# Fitting an antibody to the helices of MbtL

The site on MbtL, a mycobacterial acyl carrier protein, mixes oily helical surfaces with acidic side chains and polar backbone. A binder has to cover the hydrophobic parts without stranding polar groups away from both water and a partner.

Target sequence: MQTSNSESVSAALTEILRDDMNVDIRRVTRESRLIDDVGLDSVAFAVGMVAIEDRLGVALTEEDLLSCDTVGDLEAAIQAKVPSSPSGQ

Starting antibody Fv: VH: EVQLVQSGAEVKKPGASVKVSCKASGYTFTKYIIHWVRQAPGQGLEWIGGIRPKNGKTKYRRKFQGRVTMTADTSTSTVYMELSSLRSEDTAVYYCTRLGWRRIYDYLDYWGQGTLVTVSS VL: DVQVTQSPSSLSASVGDRVTITCRSSQSTNPKLAKLFLSWYLHKPGKAPQLLIYGASNRASGVPDRFSGSGSGTDFTLTISSLQPEDFATYYCLQAGQPPYTFGQGTKVEIK

Folding the sequences together gives this model.
């Protein structure tokens, strides 16, 4: 079934953080800062970017990632690029 | 404006130790890893290891483990590399260099001027 | 460990020539990941190395347009489209994706 809703992206991002990036997600929230709270380094960002593209079909740019401070920001950047219904542009 | 300034040239005998300093300025010292790279005469560049100044954690190339120690002094924004049990093949120019990053990229963006260490009997 | 091999070891060229240097890393299973940590450096005697290219293809600040990088997976190329007098130097690639970080052995570009 096709799904491009915010709950689907949130679940997939949580799995990517846990499984691909080896983040302890027990205390991660949308407000958690990617660098200061979650502790991502360049390798973790690169692994995450590849996993997001492989699993969600979304290619984030360097500029997209530079705009993201929190987990919520990253989720929103993904959602903005997920294919959506043609009713809006 | 980012600068890495190293201590001056050293001449050492085999079996001695050398300690090279690298003073950083123009950026937030604790945000960036410092690596050390050397070049022996007629040879290419060789990575020695690196230190994260924020917590003092180090990683060394296997061939230098047991002979190299890297430390950082955050109050002076200075890193040090000490190489012990020197041999003639340790004669080289030693560079400190900053690991720059932009989310997904790592690269060595700024370099010290180099410190010549000569090991001879 | 990731091994990195450059080709050629040296070359002779004239001002205005197009120069191509290749860098091959040992096995990588994800070509998108490998290229993100591949960088190129210029080194002249008596001077510190200088960053030219990061992420396989991005020019560092202040690097002239004649320098370009390409490649993915295990094969990477530095191209100088029209060699200038200041470009005679030794060039190195670096993989910085996993320790130990490894440089290629270098390519010396000499005046013909």

Binder residues are marked HC (heavy chain) or LC (light chain) and numbered sequentially along each chain; unmarked residues belong to MbtL. All structures and binding outcomes here come from computation, not measurement.

## Glycine at HC 102, phenylalanine at LC 36, leucine at LC 97

Glycine in place of HC Arg102, phenylalanine in place of LC Leu36 and leucine in place of LC Gly97 are together predicted to boost binding greatly. The new light-chain residues pack against Met49 and Val43, which their predecessors only grazed. A salt bridge to Glu62 disappears, but HC Arg103 and HC Ile104 gain backbone hydrogen bonds to that glutamate. No single substitution can take the credit, and all three carry forward.

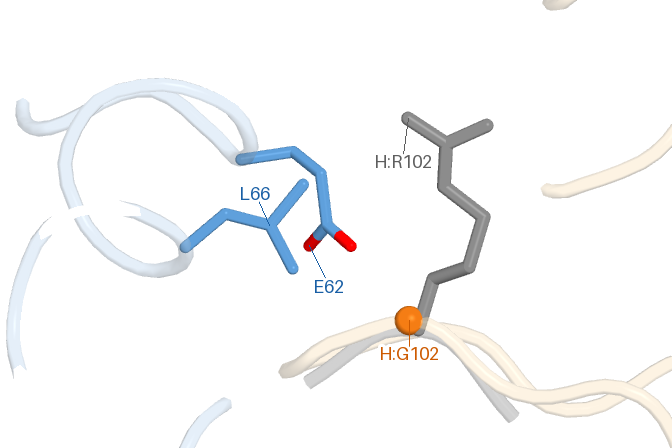
Glycine (orange) replaces HC Arg102 (gray), with the target's Glu62 and Leu66 in blue. Dashes in these pictures mark polar contacts in a single prediction; the text follows the consensus of the predictions, so the two can differ.

## Phenylalanine at HC 103

With phenylalanine in place of HC Arg103, predicted affinity is lower than for the best design so far. Both side chains rest against Phe45, Leu65 and Leu66, but the ring cannot reproduce arginine's hydrogen bonds to the backbone of Leu65 and Cys68. The backbone bonds to Glu62 also go, and a new one to Ser42 apparently cannot compensate.

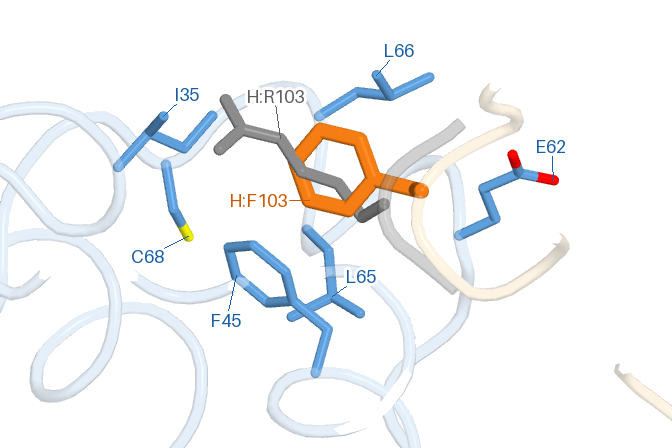
Phenylalanine replaces HC Arg103, shown with Phe45, Leu65, Leu66 and Cys68.

## Leucine at HC 101

Leucine in place of HC Trp101 is predicted to be advantageous, making this mutant the best design so far. Tryptophan lay against Ile35, whereas leucine merely brushes Glu62 and Leu66, so the contacts do not explain the gain.

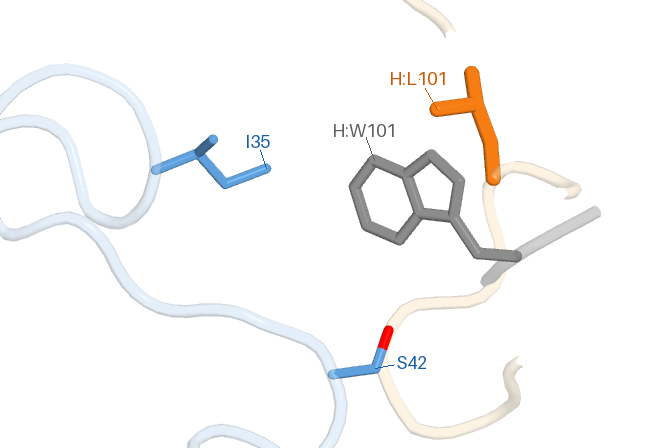
Leucine replaces HC Trp101, shown with Ile35 and Ser42.

## Glycine at HC 105

Glycine in place of HC Tyr105 is expected to hurt badly. The ring's packing against Glu62 vanishes, HC Ile104 trades Phe45 for Leu65, and LC Phe36 loses Met49. The tyrosine may therefore also brace nearby binder residues.

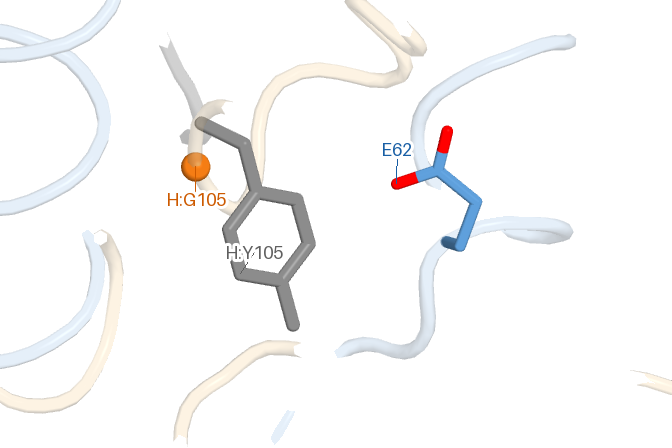
Glycine replaces HC Tyr105 near Glu62.

## Phenylalanine at HC 101, alanine at HC 103, leucine at LC 37

Combining phenylalanine in place of HC Leu101, alanine in place of HC Arg103 and leucine in place of LC Phe37 is predicted to diminish binding sharply. Alanine lacks arginine's reach and polar tip, and LC Phe37 had covered Ser42, Val43 and Ala46. The modelled complex is too uncertain to reveal new contacts.

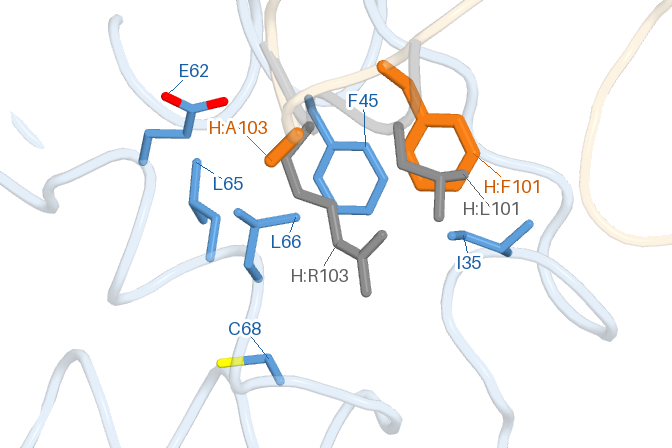
Alanine replaces HC Arg103 and phenylalanine replaces HC Leu101, shown with Ile35, Phe45 and Leu65.

## Asparagine at HC 105

Asparagine in place of HC Tyr105 is predicted to be damaging. It hardly reaches Glu62, and LC Phe36 again loses Met49. The penalty is milder than with glycine, suggesting that a small side chain supplies part of the ring's support.

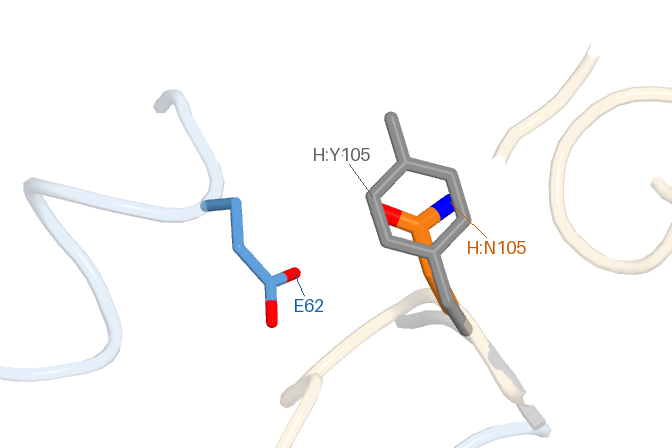
Asparagine replaces HC Tyr105 near Glu62.

## Tyrosine at LC 32

Predicted affinity is lower with tyrosine in place of LC Lys32. The positive lysine forms a salt bridge with Asp54, while neutral tyrosine finds no lasting contact. Charge pairing probably matters here.

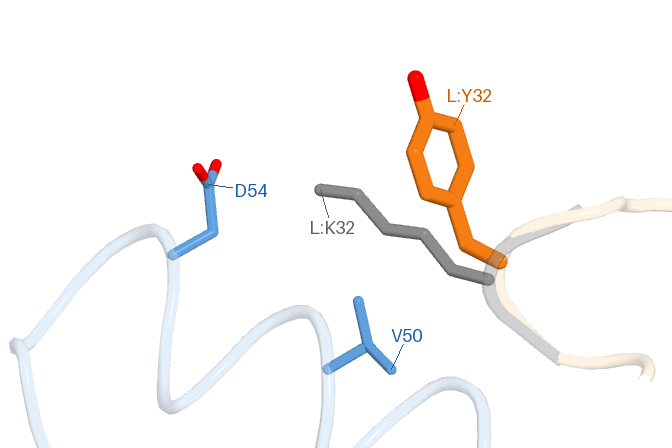
Tyrosine replaces LC Lys32, shown with Val50 and Asp54.

## Isoleucine at HC 53, aspartate at HC 102, leucine at HC 103

Isoleucine in place of HC Pro53, aspartate in place of HC Gly102 and leucine in place of HC Arg103 are jointly expected to hurt severely. Neither residue at HC 53 engages the target. Aspartate brings a negative charge close to Glu62, and leucine keeps the hydrophobic packing but drops the hydrogen bonds to Leu65 and Cys68. Repulsion and lost bonds could both contribute.

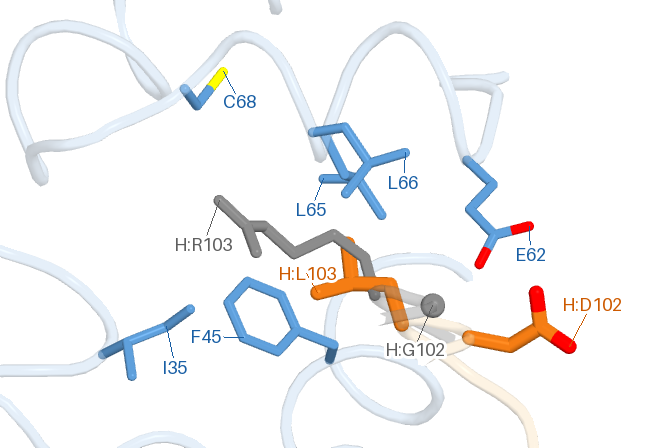
Leucine replaces HC Arg103 and aspartate replaces HC Gly102, shown with Glu62, Leu65 and Cys68.

## Lysine at HC 101, isoleucine at HC 103, methionine at HC 104

With lysine in place of HC Leu101, isoleucine in place of HC Arg103 and methionine in place of HC Ile104, predicted affinity is much lower. Lysine finds no stable partner, isoleucine cannot form arginine's side-chain hydrogen bonds, and methionine keeps Phe45, Ala46 and Met49 but loses Glu62. Elsewhere, LC Phe36 leaves Met49 and HC Lys54 loses a salt bridge to Asp36. These effects cannot be separated.

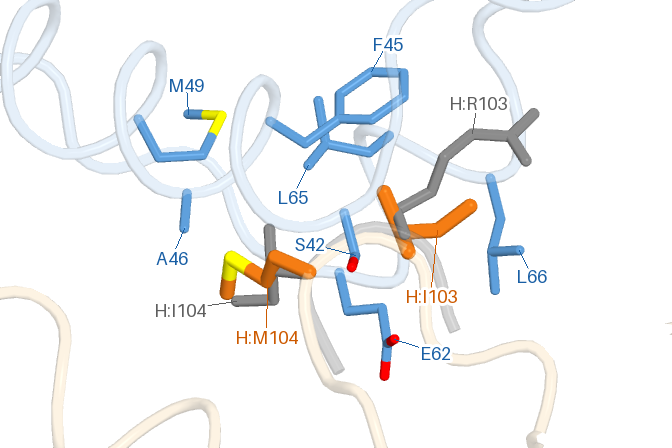
Isoleucine replaces HC Arg103 and methionine replaces HC Ile104, shown with Phe45, Met49 and Glu62.

## Histidine at HC 101

Histidine in place of HC Leu101 is predicted to be tolerated, with binding about unchanged. Leucine's contacts were marginal and histidine has no steady ones, so there seems little to lose. Leucine stays.

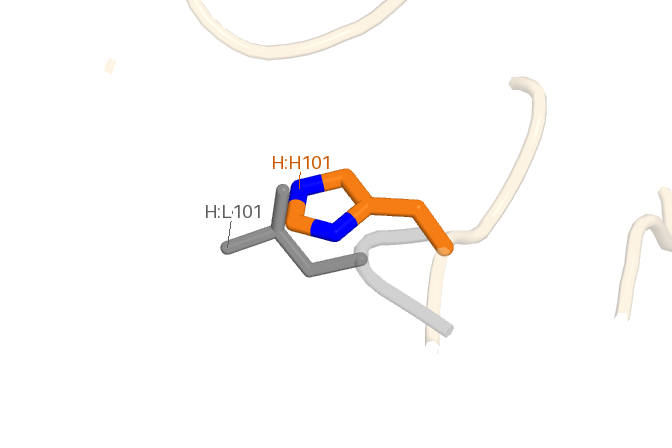
Histidine replaces HC Leu101, with no target residue close enough to draw.

## Valine at LC 33

Valine in place of LC Leu33 is expected to help, and it carries forward. Both pack against Ala46 and Val47, while the salt bridge between HC Lys54 and Asp36 is lost. The shorter side chain may fit the helix more comfortably, though the contacts offer no clear reason.

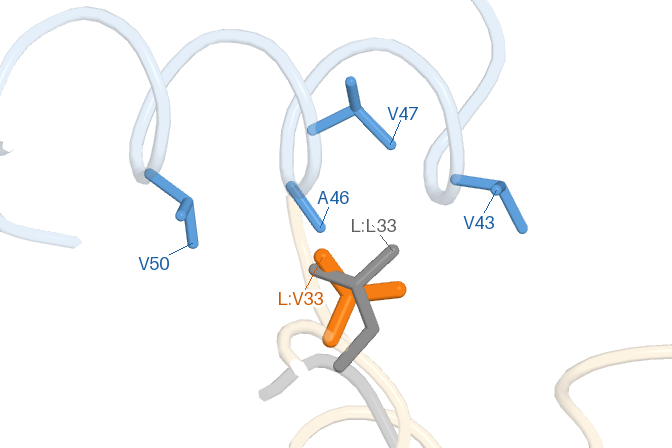
Valine replaces LC Leu33, shown with Val43, Ala46, Val47 and Val50.

## Isoleucine at HC 106

Isoleucine in place of HC Asp106 is predicted to diminish binding. A hydrogen bond to Ser42 gives way to simple packing, although HC Arg103 gains a backbone bond to that serine. Ser42 seems to prefer a polar partner at HC 106.

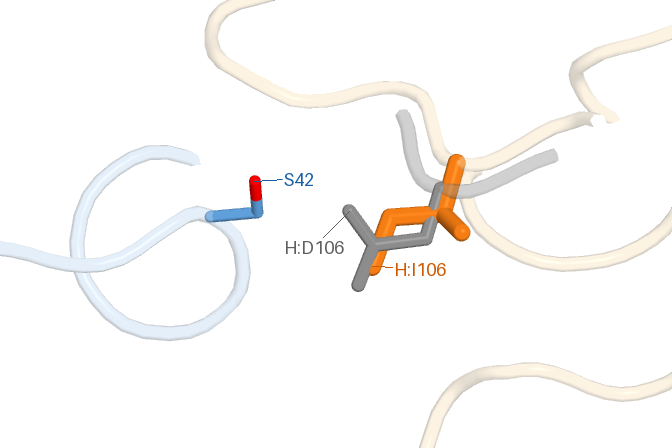
Isoleucine replaces HC Asp106 beside Ser42.

## Glycine at HC 103

Glycine in place of HC Arg103 is predicted to be highly damaging. Packing against Phe45, Leu65 and Leu66 disappears along with the hydrogen bonds to Glu62, Leu65 and Cys68, and glycine makes only a backbone bond to Ser42. Phenylalanine kept the packing and cost less, suggesting that arginine's hydrophobic and polar contacts both count.

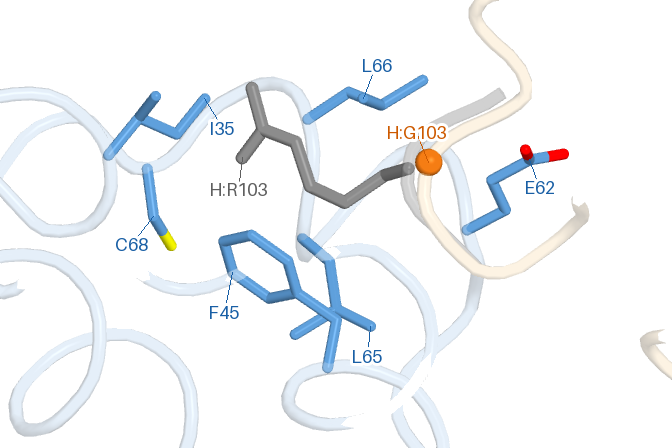
Glycine replaces HC Arg103, shown with Phe45, Leu65, Leu66 and Cys68.

## Tyrosine at HC 102

Tyrosine in place of HC Gly102 is expected to hurt. It packs against Glu62, which glycine only skims, so extra contact is not automatically useful. Glycine's small size or backbone freedom may suit this loop better.

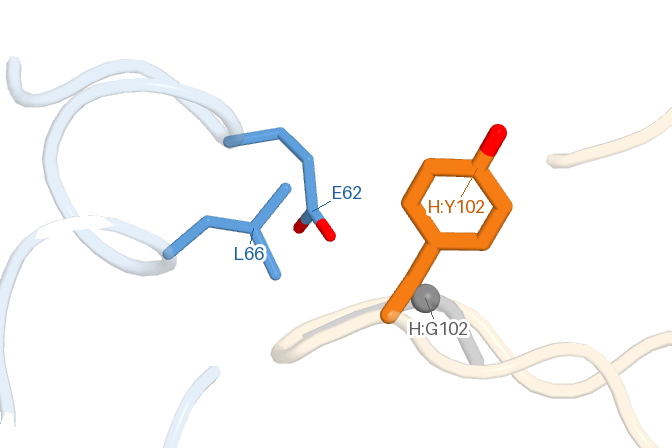
Tyrosine replaces HC Gly102, shown with Glu62 and Leu66.

## Tyrosine at HC 102, leucine at HC 103, arginine at LC 32

Tyrosine in place of HC Gly102, leucine in place of HC Arg103 and arginine in place of LC Lys32 leave predicted affinity far lower. LC Arg32 preserves lysine's contacts with Val50 and Asp54, but the heavy-chain loop loses its hydrogen bonds to Glu62, Leu65 and Cys68. That loss plausibly adds to the penalty seen with tyrosine alone.

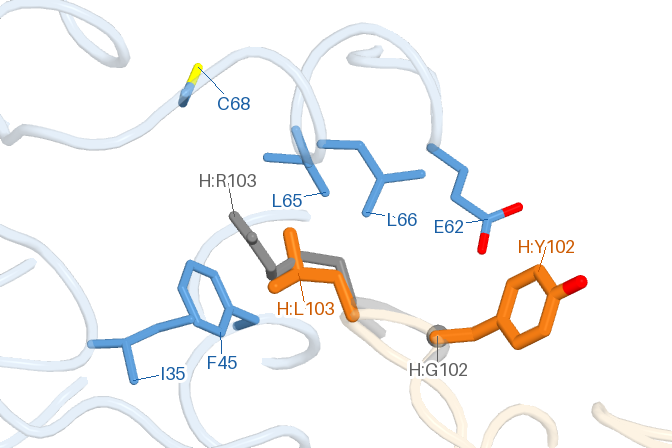
Leucine replaces HC Arg103 and tyrosine replaces HC Gly102, shown with Glu62, Leu65 and Cys68.

## Methionine at LC 97

With methionine in place of LC Leu97, predicted affinity is essentially unchanged. Either hydrophobic side chain covers Val43, and an added contact between LC Val33 and Val50 brings no evident benefit. Leucine is retained.

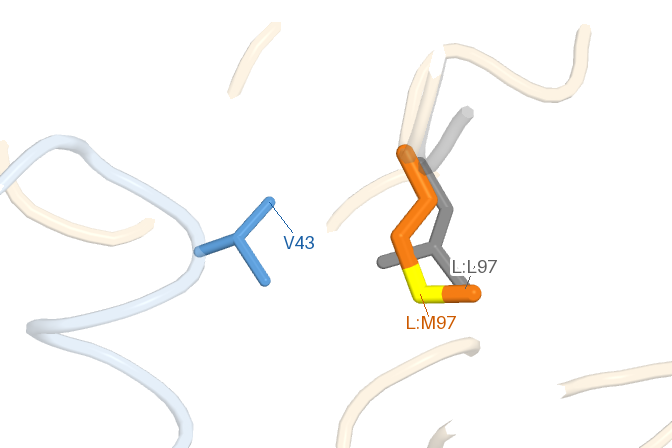
Methionine replaces LC Leu97 beside Val43.

## Proline at HC 106

Proline in place of HC Asp106 is predicted to diminish binding greatly. The hydrogen bond to Ser42 goes, and no contact replaces it. Proline also restricts the backbone, which may explain why it fares worse than isoleucine.

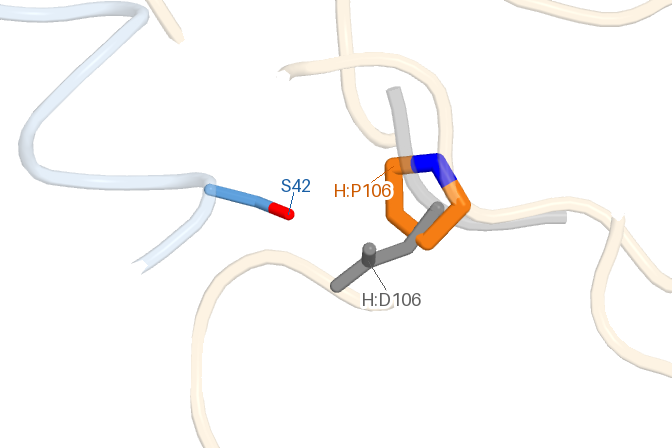
Proline replaces HC Asp106 near Ser42.

## The resulting design and what MbtL wants

The best design overall is the LC Val33 mutant, which also carries HC Leu101, HC Gly102, LC Phe36 and LC Leu97. Its predicted affinity is far higher than the starting design's, and its interface is modelled with confidence.

Final sequence: VH: EVQLVQSGAEVKKPGASVKVSCKASGYTFTKYIIHWVRQAPGQGLEWIGGIRPKNGKTKYRRKFQGRVTMTADTSTSTVYMELSSLRSEDTAVYYCTRLGLGRIYDYLDYWGQGTLVTVSS VL: DVQVTQSPSSLSASVGDRVTITCRSSQSTNPKVAKFFLSWYLHKPGKAPQLLIYGASNRASGVPDRFSGSGSGTDFTLTISSLQPEDFATYYCLQALQPPYTFGQGTKVEIK

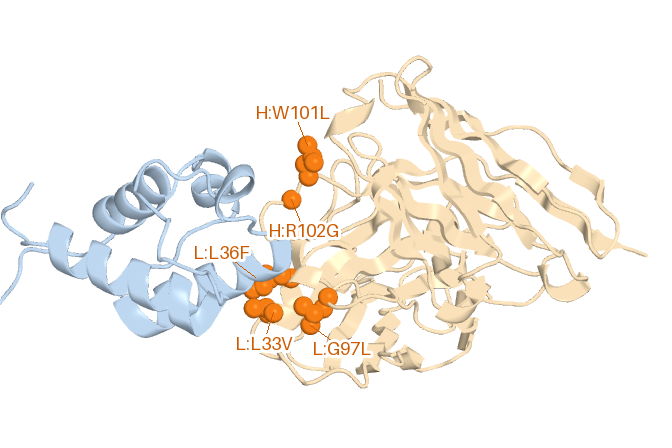
The final complex, with MbtL pale blue, the antibody pale orange and side chains that differ from the start as orange spheres.

The predictions favor an interface centered on the heavy chain's third binding loop. HC Arg103 packs against Phe45, Leu65 and Leu66 while hydrogen bonding to the target's backbone. Around it belong a minimal HC Gly102, a hydrophobic HC Ile104, an aromatic HC Tyr105 against Glu62 and a hydrogen-bonding HC Asp106 at Ser42. At HC 101, leucine or histidine is preferred to tryptophan.

On the light chain, they favor hydrophobic cover from Val43 to Val50, supplied by compact LC Val33, aromatic LC Phe36 and LC Phe37, and leucine or methionine at LC 97, although neither phenylalanine is tested alone. A positive charge at LC 32 pairs with Asp54.

They argue against replacing HC Arg103, shrinking HC Tyr105, or removing the polar partners of Ser42 and Asp54, especially with proline at HC 106. Bulk at HC 102 is also disfavored, as may be a negative charge there beside Glu62.